Antibody edits against a DUF6455 domain

The surface this antibody covers is a patchwork of helices and loops, with one stretch near the start of the target chain and most of the rest toward its end. The target is a DUF6455 domain-containing protein from Roseisalinus antarcticus, and the binder is an Fv, a pair of heavy-chain and light-chain variable domains. All structures and effects on binding here are computed, not measured.

The target sequence: MPHYWLTLAMSKRLGADLATAWDDGTLDAETWACTVTECRKCSRPGACRKWLARPQHDMTPPAYCRNAAFLLDLATRQPGGTVAA

The starting antibody: VH: DVQLQESGPSLVKPSQTLSLTCSVTGDSVTNNAWSWIRKFPGNRLEYMGYVDSKGNTYYNPSLKSRISITRDTSKNQYYLDLNSVTTEDTATYYCANFSGGYWGQGTLVTVSA VL: DIVLTQSPATLSVTPGNSVSLSCRASQSVRYYFHWYQQKSHESPRLLIKAATLRASGIPSRFSGSGSGTDFTLSINSVETEDFGMYFCQQVKNNNRTFGGGTKLEIK

A model of the two together, with the target as the first chain:
Amino acid sequence: MPHYWLTLAMSKRLGADLATAWDDGTLDAETWACTVTECRKCSRPGACRKWLARPQHDMTPPAYCRNAAFLLDLATRQPGGTVAA
Amino acid sequence: DVQLQESGPSLVKPSQTLSLTCSVTGDSVTNNAWSWIRKFPGNRLEYMGYVDSKGNTYYNPSLKSRISITRDTSKNQYYLDLNSVTTEDTATYYCANFSGGYWGQGTLVTVSA
Amino acid sequence: DIVLTQSPATLSVTPGNSVSLSCRASQSVRYYFHWYQQKSHESPRLLIKAATLRASGIPSRFSGSGSGTDFTLSINSVETEDFGMYFCQQVKNNNRTFGGGTKLEIK
Repeated sequence: MPHYWLTLAMSKRLGADLATAWDDGTLDAETWACTVTECRKCSRPGACRKWLARPQHDMTPPAYCRNAAFLLDLATRQPGGTVAA
Repeated sequence: DVQLQESGPSLVKPSQTLSLTCSVTGDSVTNNAWSWIRKFPGNRLEYMGYVDSKGNTYYNPSLKSRISITRDTSKNQYYLDLNSVTTEDTATYYCANFSGGYWGQGTLVTVSA
Repeated sequence: DIVLTQSPATLSVTPGNSVSLSCRASQSVRYYFHWYQQKSHESPRLLIKAATLRASGIPSRFSGSGSGTDFTLSINSVETEDFGMYFCQQVKNNNRTFGGGTKLEIK
């Protein structure tokens, strides 16, 4: 699984709407490339896949996730990001 | 570099409409979501609602059909209208961006006969 | 509706000492949670976003912890400029409810 797919899956789990961020300019090509690069630097991709496979939505983001802070910040800045479900 | 400034009347009579303007500089009103919040006497904060980058709105159910939030993209402003006010609507009114990182200075609105 | 309960209502501290402020949500808000400071005659100032992330320009003596229902704002070595009101806010649903506040005052 390519690292950009892990990044996308984590964004969904944390409630960050990347399509909206792209449309409003919060996420551009440079920021996306940096985000994927952070995921490539992760030493725990196997643990990440296992965490993402669990069905629980209230779980604490993994401490090892280099993108968790960015994705949570993005999610909390977006109207309807977490309440859509 | 983002700045918000509330303007409008400081005194409104009961049953009238409270109308406030927030002027935004340093960002476009279409690039973000924008909020109205008020602080009652006694230090209670209430989130009133927002308008998002597409012009969609959310209103706190406690305010129901009394509230309207609109924007004017050519003036880079957004507005609060609160209908049928009572003395219980006396508060300091703030405009803020959605994330809460930038706030106006606040404007005290007194509702009194 | 989500209710946020802050405690204590008032906290007296001598400058240089450390304090913790509590906020409890009536249901889980996960990490969709902010802390604000408001000094006399000022607008609220965002301190902590997403439960644990310091906002831009916030000194490192401020830290946030917790998730779900129980949240703590910690201030290490309180300085004289830190006195004022502190509010929590849930941002899980669009009501974006604030807590009732904690007053931090000089002992």

Numbering runs sequentially along each chain. Antibody residues are labelled heavy-chain or light-chain, and unlabelled ones belong to the target. Each variant is compared with the parent sequence, the best design so far.

Is the heavy-chain Asp52→Ser + light-chain Lys49→Pro variant predicted to bind more tightly than the parent sequence? No, less tightly. The aspartate, in CDR-H2, rests against Pro79, and the framework lysine forms a salt bridge with Asp73. Proline cannot supply that charge, a plausible cost, but the variant has no reliable pose to check.

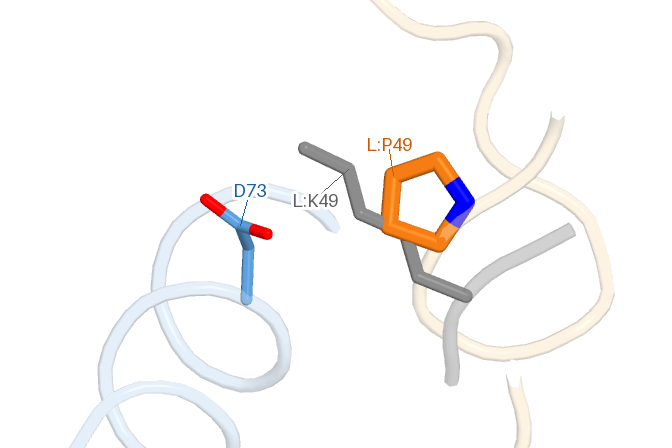
Light-chain Lys49→Pro beside Asp73, with the old side chain gray, the new one orange and target residues blue. Each close-up shows one of several predicted models, with close polar atoms joined by dashes; some don't hold up in repeat predictions, and the text doesn't count them.

Is light-chain Tyr31→Asn a favourable change for predicted binding? No, it is unfavourable. This CDR-L1 tyrosine lies against Pro61 and Leu72, and with asparagine the complex cannot be modelled confidently. A small polar side chain probably suits that greasy patch poorly.

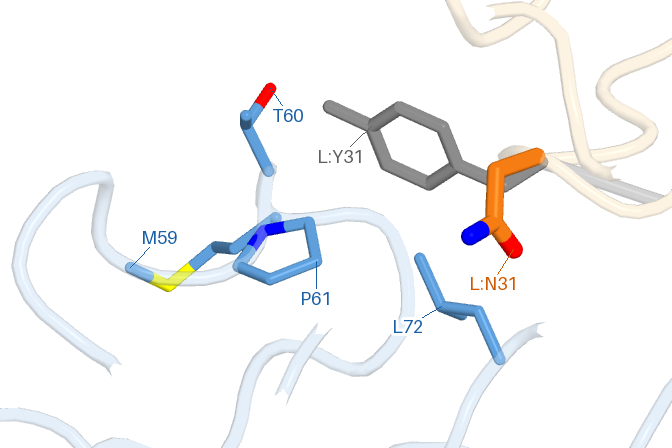
Light-chain Tyr31→Asn, laid onto the parent pose, with Met59, Thr60, Pro61 and Leu72.

Suppose light-chain Arg30→Lys + light-chain Val91→Pro were present. Would predicted binding be poorer? Yes, it would. The CDR-L1 arginine hydrogen-bonds to the Arg13 backbone and touches Asp58, while the CDR-L3 valine grazes Thr82. Lysine offers fewer hydrogen-bond donors and proline constrains a loop, but no dependable pose emerges to separate these explanations.

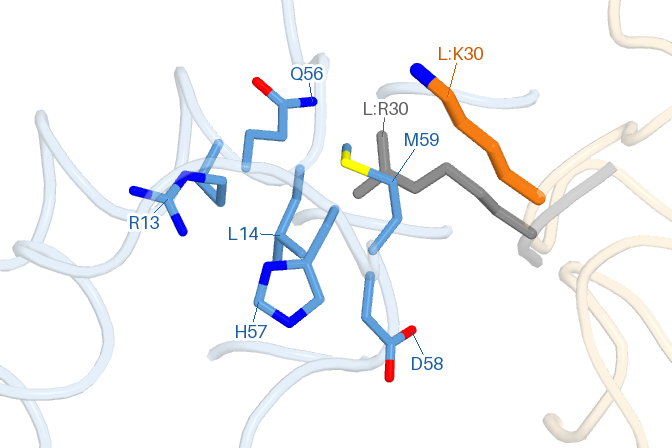
Light-chain Arg30→Lys near Arg13, Leu14 and Asp58.

Does the light-chain Tyr31→Leu variant bind more tightly in the model? Yes, far more tightly, and it becomes the parent sequence. Leucine keeps the contacts with Pro61 and Leu72 and adds Thr60, although light-chain Tyr32 loses touch with Thr76. A compact hydrophobic side chain seems to fit here better than either a large ring or a polar amide.

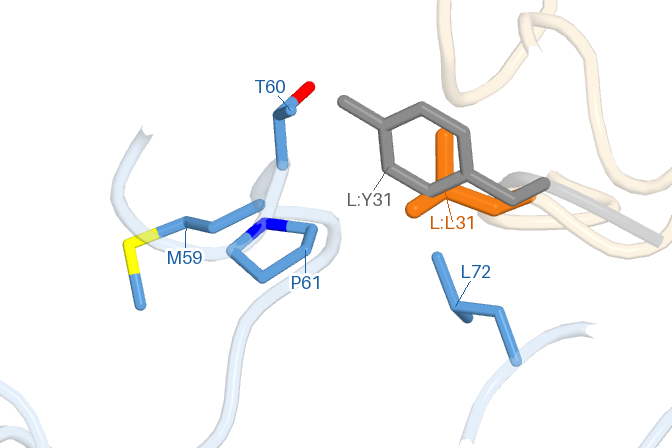
Light-chain Tyr31→Leu among Met59, Thr60, Pro61 and Leu72.

Would heavy-chain Phe98→Leu + light-chain Leu31→Phe count as favourable? No, the prediction is unfavourable. In CDR-H3, phenylalanine spans Arg77, Gln78 and Pro79, whereas leucine misses Arg77. The new light-chain ring trades Thr60 for Leu14. Light-chain Asn94 gains a hydrogen bond to the Gly80 backbone, but heavy-chain Ala33 leaves Pro79 and light-chain Arg30 leaves Asp58. Either edit could be responsible.

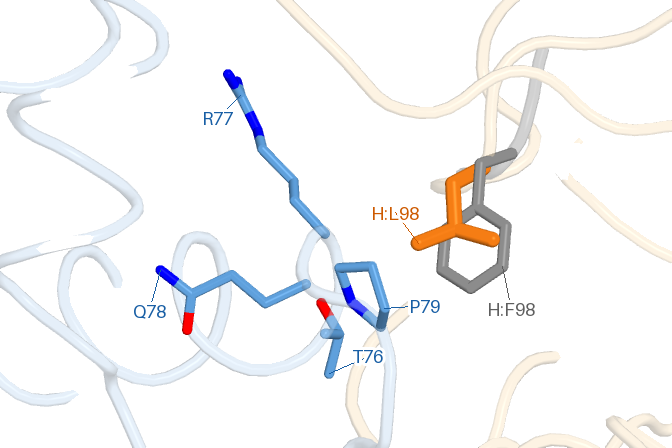
Heavy-chain Phe98→Leu beside Thr76, Arg77, Gln78 and Pro79.

With heavy-chain Phe98→Ile + light-chain Tyr32→Lys, would the antibody be a poorer binder? Yes, it is predicted to be. Isoleucine holds Arg77 and Pro79 but loses Gln78. The CDR-L1 tyrosine hydrogen-bonds to the Leu14 backbone and leans on Thr82, while lysine merely brushes Gly15. The pose shifts, bringing light-chain Ala50 against Leu72. Both replacements appear to cover less surface than the rings.

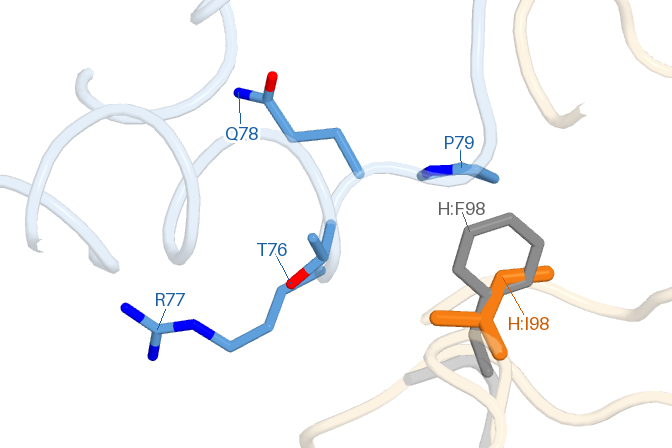
Heavy-chain Phe98→Ile beside Thr76, Arg77, Gln78 and Pro79.

Is the heavy-chain Ala33→Ile + light-chain Lys49→Asp variant expected to bind more tightly? No, far less tightly, and its placement is uncertain. Isoleucine may crowd the spot where the CDR-H1 alanine meets Pro79, and aspartate would replace the salt bridge to Asp73 with two facing negative charges.

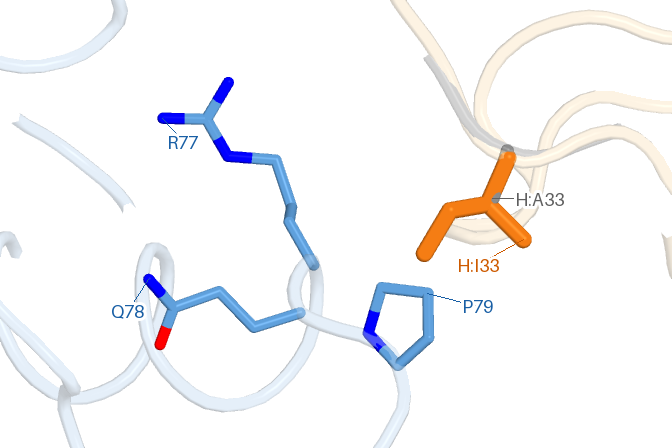
Heavy-chain Ala33→Ile, laid onto the parent pose, with Arg77, Gln78 and Pro79.

Is light-chain Leu53→Ile favourable? It is predicted to be neutral, so the parent sequence stays. Both side chains touch Ala69 from CDR-L2, suggesting that this small hydrophobic contact tolerates either shape.

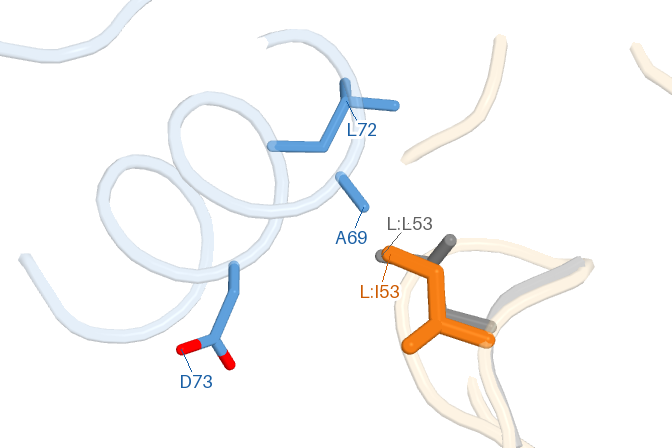
Light-chain Leu53→Ile near Ala69, Leu72 and Asp73.

Suppose the antibody carried heavy-chain Tyr50→Gly + light-chain Asn93→Asp. Would modelled binding suffer? Yes, it would. Glycine gives up the CDR-H2 ring's contact with Pro79, and aspartate loses a faint CDR-L3 contact with Val83. Heavy-chain Tyr58 moves against Pro79, while light-chain Arg30 leaves Asp58. Aromatic rings pack well against proline, so the missing tyrosine is a reasonable suspect.

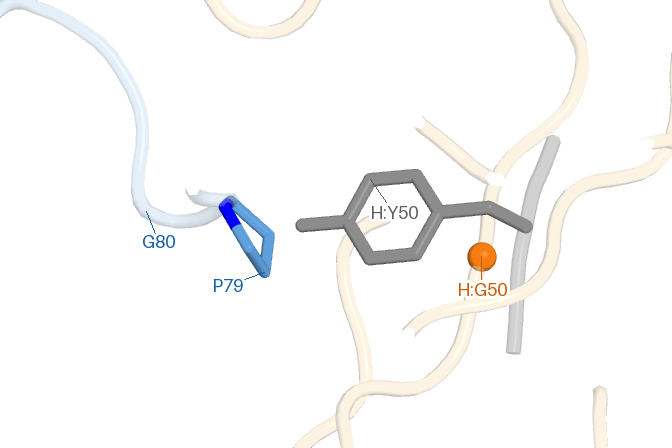
Heavy-chain Tyr50→Gly beside Pro79 and Gly80.

Does the heavy-chain Asn31→Ser + light-chain Val91→Leu variant bind more tightly? No, about as tightly in the prediction, and neither edit is kept. The CDR-H1 position makes no lasting contact either way. Leucine adds a contact with Thr76 and preserves the hydrogen bond to Thr82, which comes from the antibody's backbone and so needn't depend on this side chain.

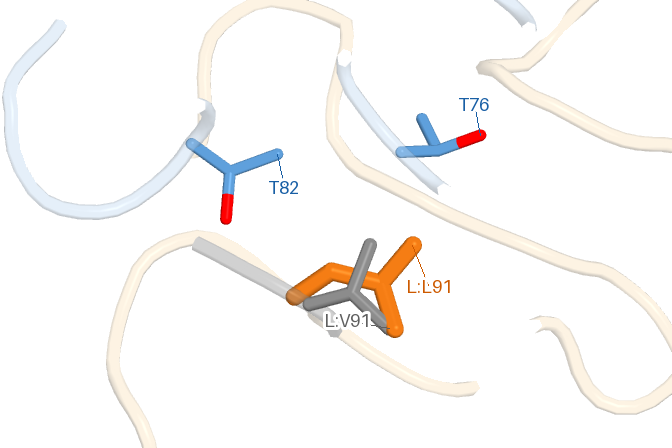
Light-chain Val91→Leu with Thr76 and Thr82.

Is heavy-chain Asn32→Lys + heavy-chain Ser99→Gln a favourable change? Yes, it is predicted to be, and both edits join the parent sequence. In CDR-H1, lysine reaches Asp24, where asparagine had no steady partner. In CDR-H3, serine touches only Arg77, while glutamine also lies against Thr76 and hydrogen-bonds to it and to both the side chain and backbone of Asp73. Both edits may help, apparently outweighing a new approach of like charges between light-chain Lys49 and Arg77.

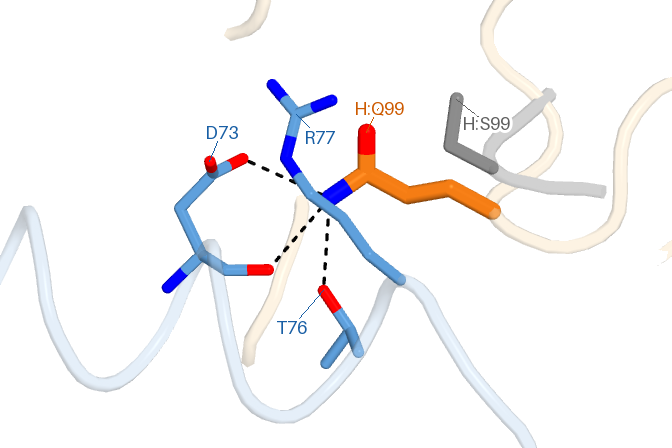
Heavy-chain Ser99→Gln with Asp73, Thr76 and Arg77.

If heavy-chain Gln99→Arg + light-chain Arg30→Phe were present, would binding be poorer? Yes, far poorer by prediction, with no trustworthy pose. Arginine would disturb the glutamine's hydrogen bonds and put positive charge beside Arg77. Phenylalanine cannot make the side-chain hydrogen bond that light-chain Arg30 now offers the Ala85 backbone. Both are plausible costs.

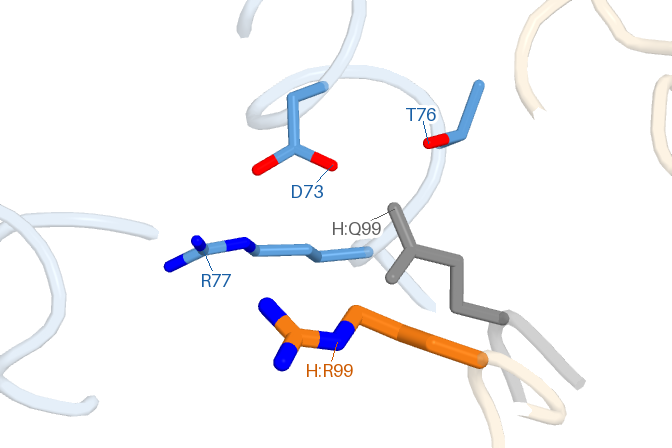
Heavy-chain Gln99→Arg with Asp73, Thr76 and Arg77.

Does the heavy-chain Gln99→Leu + light-chain Lys49→Arg variant have tighter predicted binding? No, far weaker, and the model cannot settle on a pose. Leucine has no polar group for Asp73 or Thr76. Arginine keeps the charge that pairs with Asp73, but its bulkier tip may sit badly near Arg77.

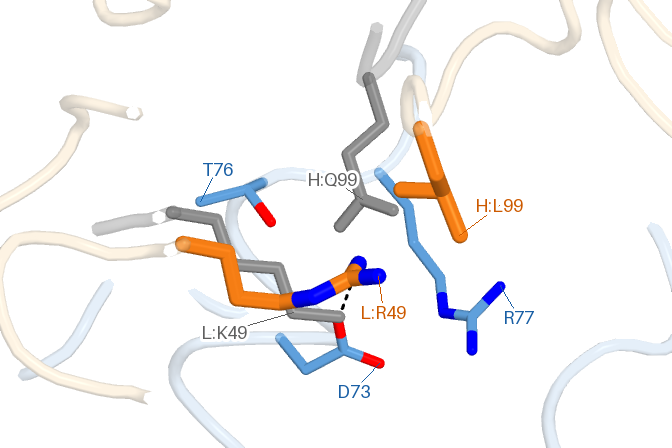
Heavy-chain Gln99→Leu + light-chain Lys49→Arg with Asp73, Thr76 and Arg77.

Would heavy-chain Asp52→Tyr + light-chain Leu53→Ile be favourable? Yes, the prediction is favourable, and both are carried forward. The two positions still touch Pro79 and Ala69, respectively. Light-chain Lys92 gains a hydrogen bond to the Thr82 backbone, and heavy-chain Gln99 loses its packing against Thr76. Since the isoleucine alone was neutral in an earlier parent, the tyrosine is the likelier contributor, perhaps by giving Pro79 a ring instead of a charge.

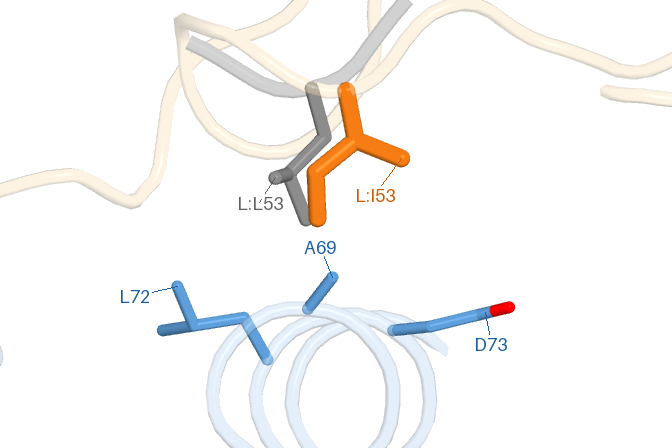
Light-chain Leu53→Ile with Ala69, Leu72 and Asp73.

Suppose light-chain Leu31→Ile + light-chain Tyr32→Ser were introduced. Would this be a poorer binder? Yes, far poorer in the model, with no convincing placement. Isoleucine branches nearer the backbone and may fit Pro61 and Leu72 differently. Serine is probably too short to replace a tyrosine that reaches Leu14, Thr82 and Ala85.

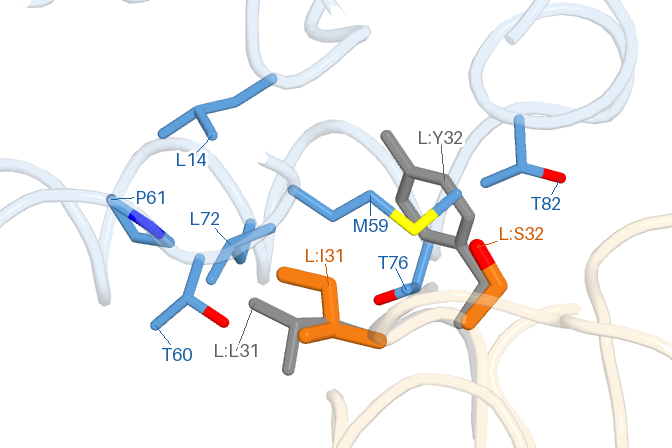
Light-chain Leu31→Ile + light-chain Tyr32→Ser, laid onto the parent pose, near Leu14, Pro61, Leu72 and Thr82.

Is the light-chain Tyr32→Leu + light-chain Asn94→Lys variant predicted to bind more tightly? No, less tightly. Leucine loses the tyrosine's hydrogen bond and packing and only skims Thr76, while lysine drops a faint CDR-L3 contact with Val83. Light-chain Val91 and light-chain Lys92 also lose their hydrogen bonds to Thr82, suggesting that the damage spreads to the neighbouring loop.

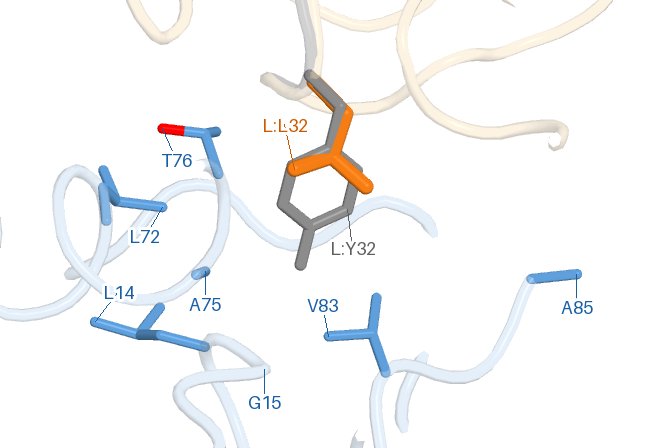
Light-chain Tyr32→Leu near Leu14, Thr76, Val83 and Ala85.

The best design carries heavy-chain Asn32→Lys + heavy-chain Asp52→Tyr + heavy-chain Ser99→Gln + light-chain Tyr31→Leu + light-chain Leu53→Ile. It has a confidently modelled interface and is predicted to bind far better than the starting antibody.

Its sequence: VH: DVQLQESGPSLVKPSQTLSLTCSVTGDSVTNKAWSWIRKFPGNRLEYMGYVYSKGNTYYNPSLKSRISITRDTSKNQYYLDLNSVTTEDTATYYCANFQGGYWGQGTLVTVSA VL: DIVLTQSPATLSVTPGNSVSLSCRASQSVRLYFHWYQQKSHESPRLLIKAATIRASGIPSRFSGSGSGTDFTLSINSVETEDFGMYFCQQVKNNNRTFGGGTKLEIK

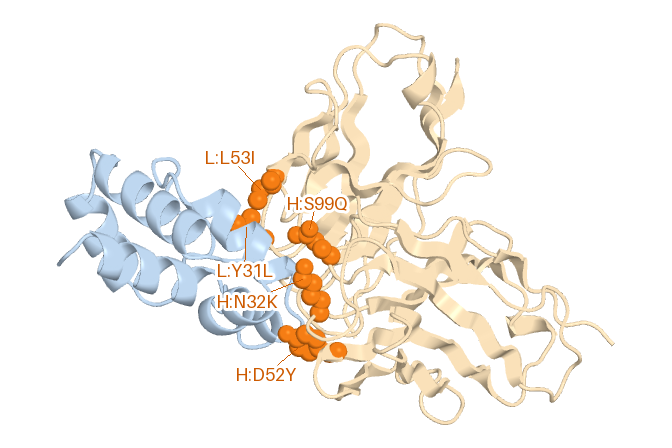
The whole final complex, target pale blue and antibody pale orange, with side chains that differ from the start as orange spheres.

For this target, the predictions most clearly favour leucine at light-chain 31, against Pro61 and Leu72. The other preferences rest largely on paired edits and are less certain. Around Pro79 they favour aromatic rings at heavy-chain 50, 52 and 98, with a small alanine at heavy-chain 33. The helix bearing Asp73 and Thr76 suits a hydrogen-bonding glutamine at heavy-chain 99 and a salt-bridging lysine at light-chain 49, while lysine at heavy-chain 32 reaches Asp24. Light-chain Arg30 and light-chain Tyr32 bond to exposed target backbone, light-chain 91 and 92 hold Thr82, and light-chain 53 accepts leucine or isoleucine.

The predictions argue against stripping rings from around Pro79, replacing light-chain Tyr32, putting a polar or aromatic side chain at light-chain 31, or facing Asp73 with a negative or purely greasy one.